# A nanobody against a helix-hairpin-helix protein

Our target is a helix-hairpin-helix DNA-binding motif class 1 domain-containing protein from Polyangiaceae, possibly just one domain of it.

The target sequence: MLDGGIADAEVPATAVLPDGRVVLNLASAEDLRRLPGIGPTKAAGILALRMKLKRFRKIEDLRRVKGIGRRSLERLRPLCVVDPP

The starting nanobody, numbered sequentially along its chain: QVQLQESGGGLVQAGGSLRLSCAASGRTSGIYEMGWFRKAPGKEREFVAAIEWYGDSPYYADSVKGRFAFSRDNAKNTVYLQMNSLKPEDTAVYYCVAMALIRSPGKRHQFEKYWGQGTQVTVSS

Modelled complex:
């Protein structure tokens, strides 16, 4: 846990929903590695893109990550949500 | 809103080290992630490193992994980027960035991104 006042944000504590889906705009690298085909390199790429874009707006944004093409995206689609509920 | 103030840039010889600082002030309660980007002349802004508030593990661009280390000082509301083994290709303006999540009653979550003014790092051969 980061120590200091900044870490007390209004953001939910977990990025994995009760049904197991991962919230892309809140996920840590560890949360993302729960996803099929997403190892450390792809997880870092996802997070770097999220920072660049400010946030993902739609799951199709993931195609901009190196190594995530259409087939990978279709496997990921049922396992993710973009924003917290 | 949130103000980010970078410092610690400068001129250094290849192989040298610099430590960048970024102090956050203002309405910091919504910040959930902080990081660094850099912009070299003629290139697009490039991600360097970041850390999310739930994790203890910073993450890095491949080009800097193993050479740069991200850290944070709670007492000063400040994050740092320790840059070691610097190369001429690391020459850039380095920008601190903070990501914030703002909740308003009856509205969707609003994501905001704040940038510092940038600090120049120049690595001579």
């Amino acid at each position: 846990m980061l120590d200091g006042g900044i870490a007390d944000a209004e953001v939910p504590a977990t990025a994995v929903l009760p049904d197991g889906r991962v919230v892309l705009n809140l996920a840590s690298a560890e949360d993302l590695r729960r996803l099929p085909g997403i190892g450390p390199t792809k997880a870092a790429g996802i997070l770097a893109l999220r920072m660049k874009l400010k946030r993902f707006r739609k799951i199709e944004d993931l195609r901009r990550v190196k190594g995530i093409g259409r087939r990978s995206l279709e496997r990921l689609r049922p396992l993710c949500v973009v924003d917290p509920p | 809103q949130v103000q980010l103030q970078e410092s610690g840039g400068g001129l250094v010889q290849a192989g040298g080290s610099l430590r960048l600082s970024c102090a956050a002030s203002g309405r910091t309660s919504g910040i959930y992630e902080m990081g660094w980007f850099r912009k070299a002349p003629g290139k697009e802004r490039e991600f360097v490193a970041a850390i999310e508030w739930y994790g203890d593990s910073p993450y890095y661009a491949d080009s800097v992994k193993g050479r740069f280390a991200f850290s944070r000082d709670n007492a000063k509301n400040t994050v740092y980027l320790q840059m070691n083994s610097l190369k001429p290709e690391d020459t850039a303006v380095y920008y601190c960035v903070a990501m914030a999540l703002i909740r308003s009653p009856g509205k969707r979550h609003q994501f905001e991104k704040y940038w510092g003014q940038g600090t120049q790092v120049t690595v001579s051969s």

Every structure and outcome here is a computer prediction, with no experiment to confirm it.

## CDR2 and the middle of CDR3

We begin with serine in place of Gly55, in the nanobody's CDR2: probably a better binder. Neither residue keeps a steady contact with the target, so the contacts don't explain the gain. Serine is less flexible than glycine and may steady the loop. This design becomes the template, our name for the best design so far, on which each new one is built.

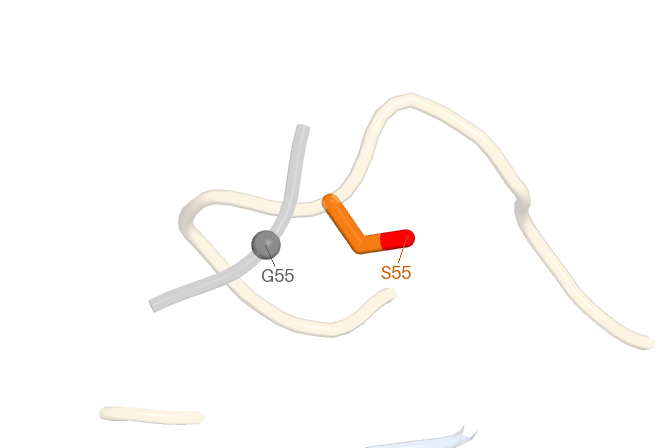
Serine in place of Gly55, with the old side chain gray and the new one orange; target residues are blue in these close-ups, though none is near enough to appear here. Dashes in these pictures mark polar contacts in a single prediction; the description keeps to bonds found in a majority of the models.

Against the template, aspartate in place of Glu52, also in CDR2, is predicted to give a poorer binder. The glutamate rests against target Ser28 and Leu47 and hydrogen-bonds to the backbone of Ala29. Aspartate keeps only the Ser28 contact. It has the same charge but is one carbon shorter, so reach seems to be the issue. We keep Glu52.

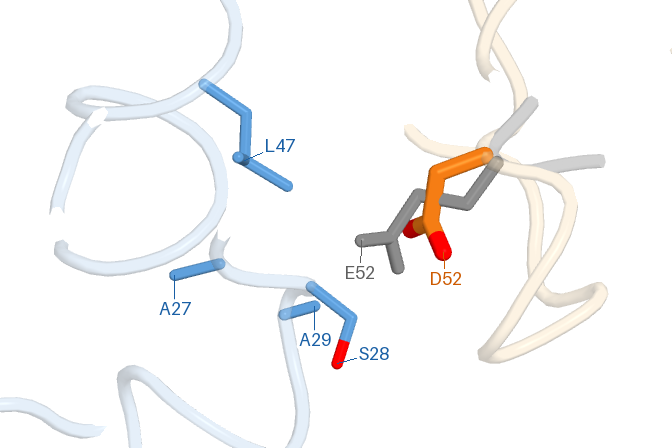
Aspartate in place of Glu52, with target Ala27, Ser28, Ala29 and Leu47.

Now take isoleucine in place of Trp53 in CDR2, with tyrosine in place of Arg103 in CDR3. What they do, basically, is boost predicted binding. In the template, the tryptophan has no steady partner, whereas isoleucine brushes target Leu2 and Gly4. The arginine only grazes target Glu10, while tyrosine lays its ring against Glu10 and Pro12. Added packing could explain the gain, though we can't divide the credit. Both swaps join the template.

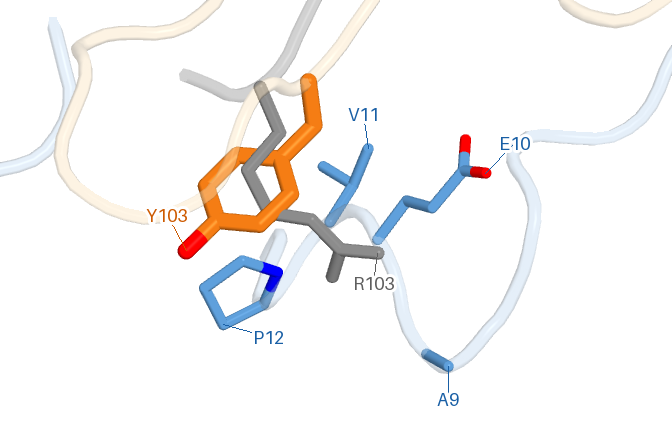
Tyrosine in place of Arg103, with target Ala9, Glu10, Val11 and Pro12.

Glycine in place of Ser29 in CDR1, with phenylalanine in place of Tyr103: probably a worse binder. The serine has no lasting contact, and glycine comes lightly against target Asp3, Gly5 and Ile6. Phenylalanine, lacking tyrosine's hydroxyl, stays on target Glu10 but loses Pro12. That loss or a looser CDR1 could be responsible, and we take neither swap forward.

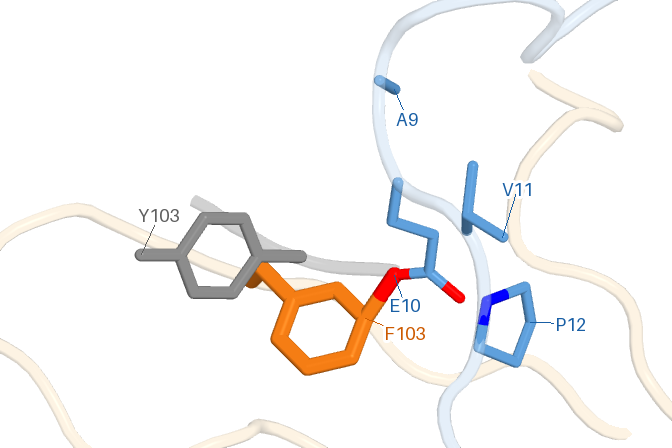
Phenylalanine in place of Tyr103, with target Ala9, Glu10, Val11 and Pro12.

## CDR1 and its surroundings

Against the template, tryptophan in place of Tyr32 in CDR1, with glutamine in place of Glu112 in CDR3, is predicted to give a far poorer binder. Tyr32 makes glancing contact with target Arg50 and Lys54, and Glu112 with Lys54. After the swaps, the complex can't be modelled reliably. The larger ring may not fit, or the negative charge near the lysine may be missed. We drop both.

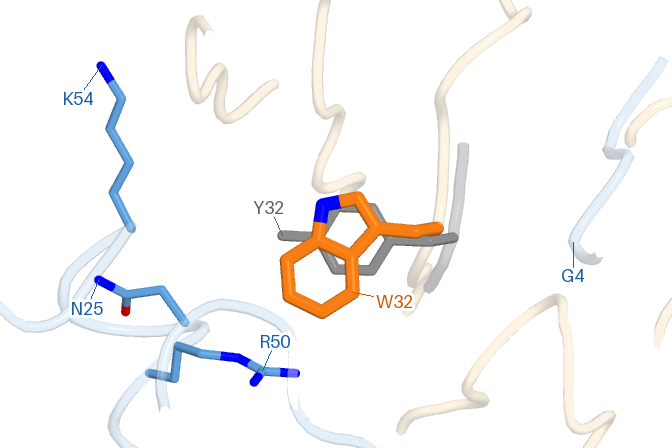
Tryptophan in place of Tyr32, with target Gly4, Asn25, Arg50 and Lys54.

What alanine in place of Glu33 does, basically, is reduce predicted binding. This CDR1 glutamate forms a salt bridge with Arg50 and leans on Met51, both in a target helix. Alanine has no charge to pair with the arginine and hardly reaches the methionine. The nanobody's Tyr59 also loses its contact with target Ala44. With only one swap, we have a fair case that the long, acidic side chain matters. Glu33 stays.

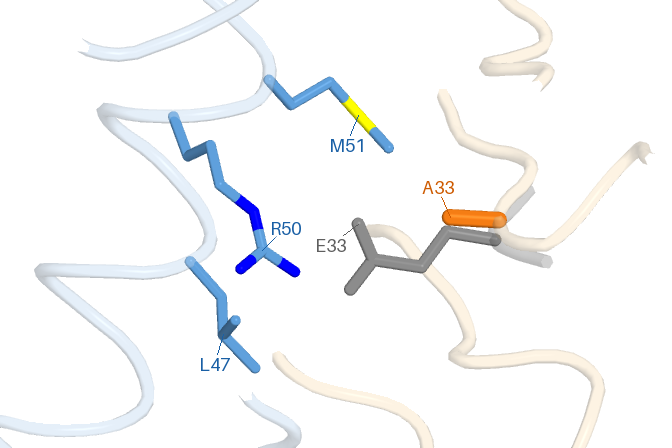
Alanine in place of Glu33, with target Leu47, Arg50 and Met51.

Tryptophan in place of Gly30, again in CDR1: probably a much worse binder. The glycine has no consistent target contact, yet with tryptophan we get no trustworthy binding position. Perhaps the loop needs glycine's backbone freedom, or has no room for the ring. A residue can matter without holding the target, and we keep this one.

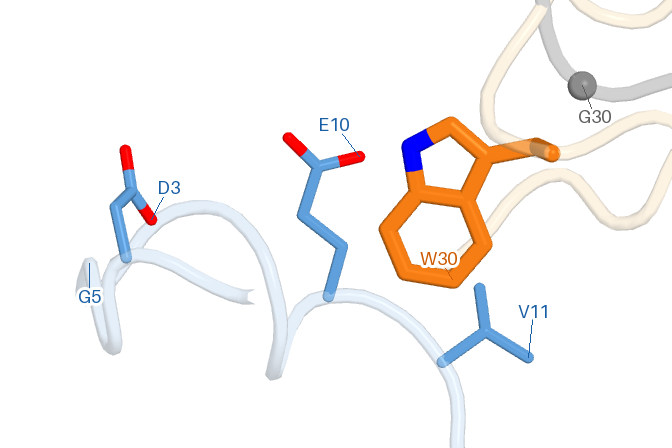
Tryptophan in place of Gly30, with target Asp3, Gly5, Glu10 and Val11.

## Along CDR3

Against the template, arginine in place of Lys113, near the end of CDR3, is predicted to give a better binder. Both side chains hydrogen-bond to the backbone of target Met51 and Lys52 and lie against Lys54, so the partners alone don't explain it. Backbone carbonyls are often exposed where a helix ends, as it does here, and arginine's broad guanidinium group may engage them more effectively. Arg113 enters the template.

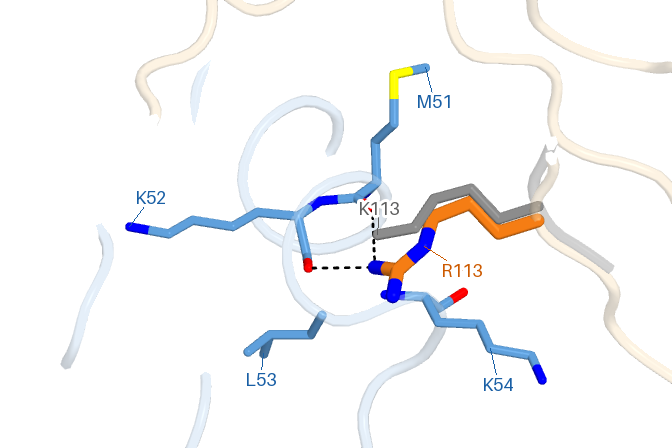
Arginine in place of Lys113, with target Met51, Lys52, Leu53 and Lys54.

Next comes tyrosine in place of Leu101, with leucine in place of Arg108, both in CDR3. What they do, basically, is leave predicted binding as it was. Tyrosine turns a faint contact with target Leu26 into real packing, and position 108 has no steady partner either way. The nanobody's His109 also gains a hydrogen bond to the backbone of target Pro85. So extra contacts need not add up to a gain, and the template stands.

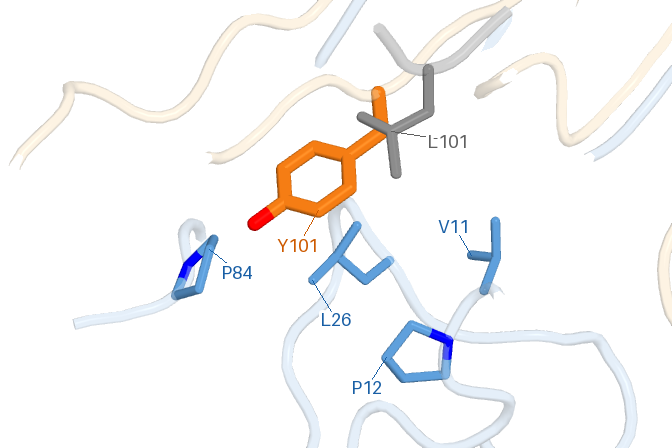
Tyrosine in place of Leu101, with target Val11, Pro12, Leu26 and Pro84.

## Around the target's helical face

Leucine in place of Ile31 in CDR1, with arginine in place of Tyr59 in CDR2: probably a far worse binder. Ile31 makes no steady contact, but Tyr59 covers target Ala44, Leu47 and Ala48. The new design yields no dependable pose. Putting a charge on that nonpolar patch is the natural suspect, although the leucine could also disturb CDR1. Neither swap is kept.

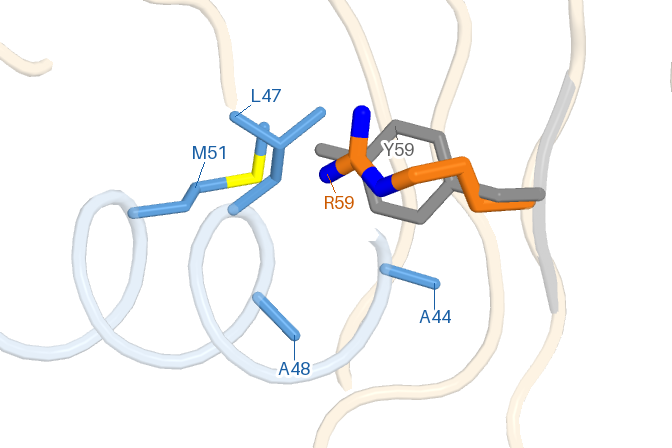
Arginine in place of Tyr59, laid onto the earlier design's pose, with target Ala44, Leu47, Ala48 and Met51.

Against the template, leucine in place of Tyr32, with phenylalanine in place of Tyr59, is predicted to give a better binder. Leucine gives up the tyrosine's slight contact with target Arg50. Phenylalanine keeps target Ala44 and Leu47 and trades Ala48 for Met51, while the nanobody's Val97 loses its contact with that methionine. A wholly nonpolar ring plausibly suits this patch, but the gain belongs to the pair. We carry both forward.

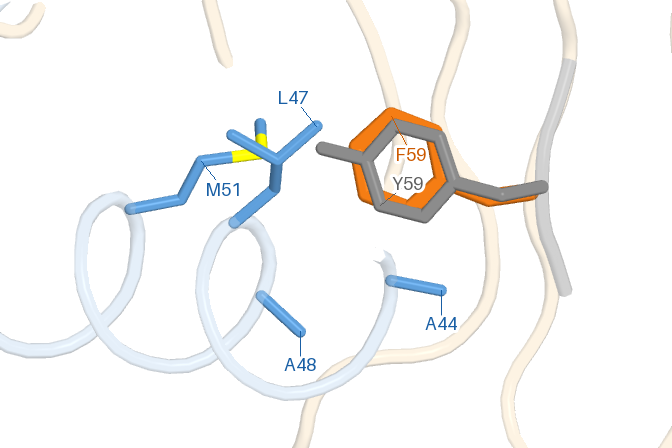
Phenylalanine in place of Tyr59, with target Ala44, Leu47, Ala48 and Met51.

What leucine in place of Gly35 does, basically, is sharply reduce predicted binding. This glycine, at the end of CDR1, just meets target Met51, and with leucine no convincing complex emerges. You might expect leucine to pair well with methionine, but having no side chain here may be what leaves the methionine room. Gly35 stays.

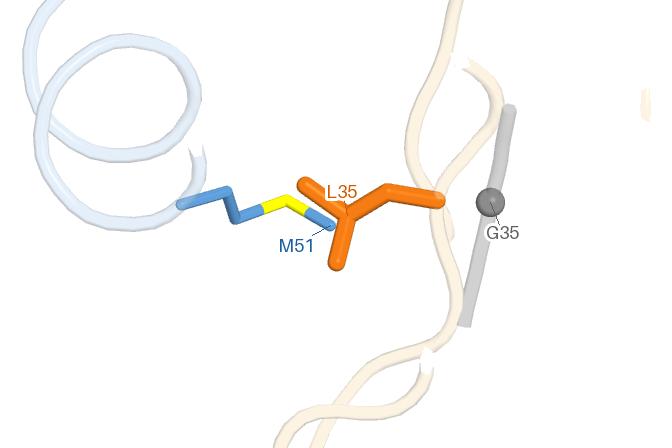
Leucine in place of Gly35, laid onto the earlier design's pose, with target Met51.

Aspartate in place of Glu52, with threonine in place of Tyr103: probably a much worse binder. Aspartate touches target Ala29, but the backbone hydrogen bond and the Leu47 contact are gone. Tyr103 sits on target Val11 in this template, as does the smaller threonine, and the nanobody's Phe111 picks up target Arg50. The drop fits our argument about reach at 52, though losing the ring at 103 may contribute. We keep neither.

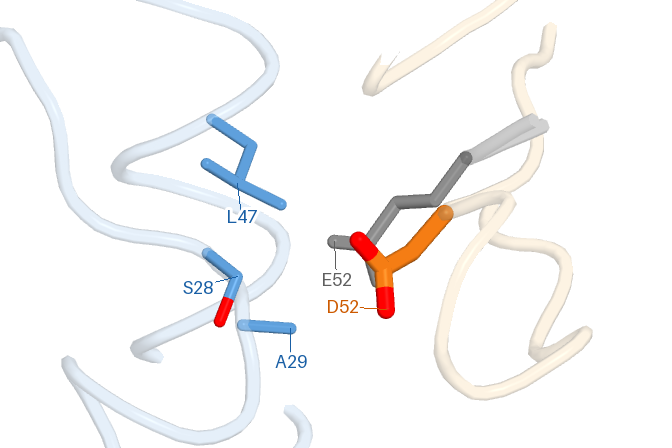
Aspartate in place of Glu52, with target Ser28, Ala29 and Leu47.

Against the template, aspartate in place of Glu52, with tyrosine in place of Phe59, is predicted to give a far poorer binder. Again aspartate loses the hydrogen bond and target Leu47, and only skims Ser28 and Ala29. Tyrosine holds target Ala44 and Leu47 but lets go of Met51, and the nanobody shifts on the target. Weakening two neighboring holds may be what moves it. The template is unchanged.

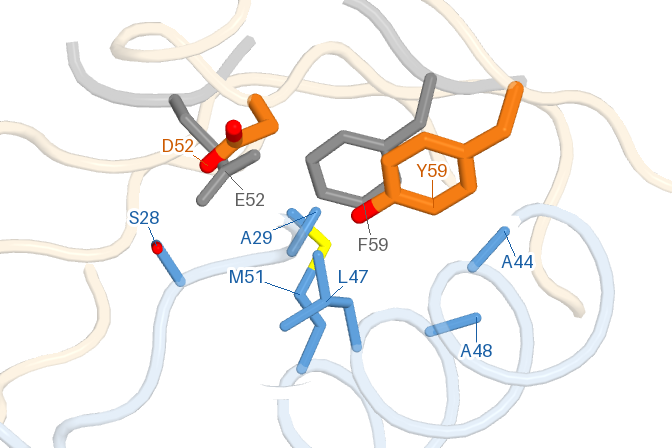
Tyrosine in place of Phe59 and aspartate in place of Glu52, with target Ser28, Ala29, Ala44, Leu47, Ala48 and Met51.

## The target's N-terminal segment and Met51

What histidine in place of Ser29 does, basically, is leave predicted binding about where it was. In the current template, this CDR1 serine brushes target Gly4, Gly5 and Asp8, while histidine settles against Gly5 alone. Exchanging light touches for firmer packing on a loop seems to buy little, so we stay with serine.

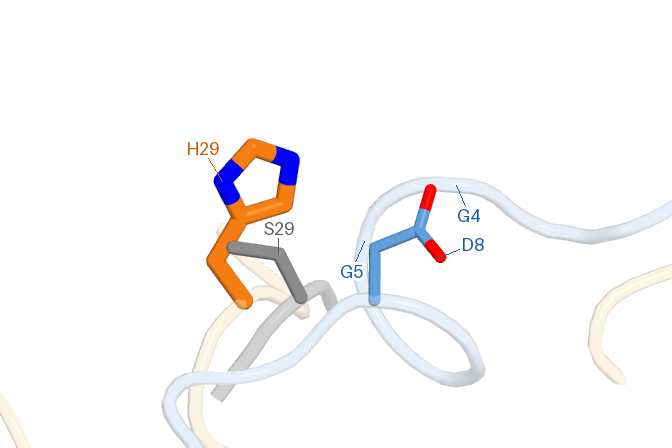
Histidine in place of Ser29, with target Gly4, Gly5 and Asp8.

Tryptophan in place of Ile53 in CDR2, with leucine in place of Met99 in CDR3: probably a worse binder. Isoleucine nestles against target Leu2, whereas tryptophan finds no steady partner. Leucine keeps the methionine's partners, target Met51 and Lys54, but the binding position shifts. The lost Leu2 contact is a plausible cause, though leucine's branched shape could matter too. Both swaps are set aside.

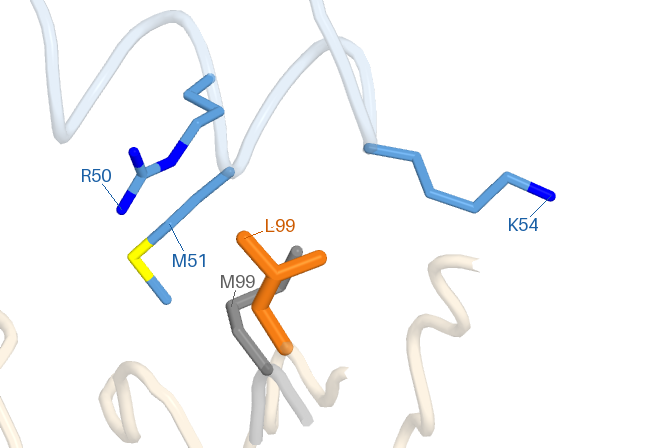
Leucine in place of Met99, with target Arg50, Met51 and Lys54.

## The whole interface

Our best design is the template that gained Leu32 and Phe59, on top of Ser55, Ile53, Tyr103 and Arg113. It is predicted to bind far better than the starting nanobody, with a confidently modelled interface.

Its sequence: QVQLQESGGGLVQAGGSLRLSCAASGRTSGILEMGWFRKAPGKEREFVAAIEIYSDSPFYADSVKGRFAFSRDNAKNTVYLQMNSLKPEDTAVYYCVAMALIYSPGKRHQFERYWGQGTQVTVSS

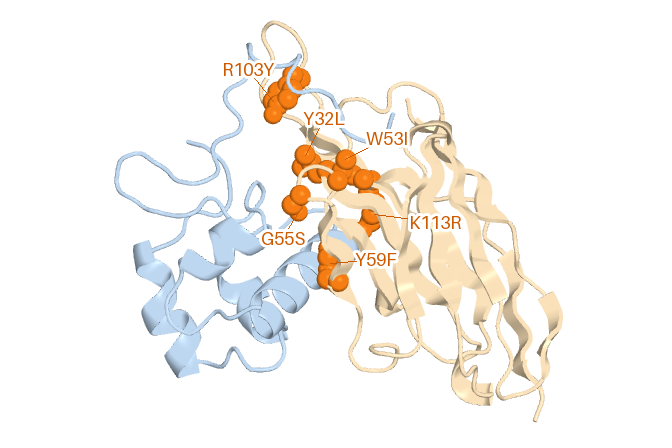
The final complex, with the target pale blue, the nanobody pale orange and the side chains that differ from the start as orange spheres.

So what does this target want? The predictions favor nonpolar cover for its helical face. The nanobody's Phe37, Ala50, Phe59 and Met99 gather around target Met51, while Phe59 also covers target Ala44 and Leu47, and the nanobody's Phe47 meets target Ala48. Farther out, the nanobody's Ile53 sits on target Leu2, Tyr103 on target Val11, and Leu101 and Phe111 on target Leu26. The support for Ile53, Phe59 and Tyr103 comes only from paired swaps.

Around that packing, the predictions favor polar side chains with reach. Single swaps support glutamate at nanobody position 33 for target Arg50, glutamate at 52 for the backbone of target Ala29, and arginine at 113 for the backbone at the helix end. The nanobody's Glu44, Asp62 and Glu112 also form modelled salt bridges with target Lys52, Lys66 and Lys54, respectively, though none is tested alone. Serine is favored over glycine at nanobody position 55, for reasons the contacts don't show.

Finally, the predictions argue against shortening the nanobody's Glu33 or Glu52, and against bulky replacements for its Gly30 or Gly35. Less certainly, since each comes with another swap, they discourage tryptophan at 32 or 53 and arginine at 59.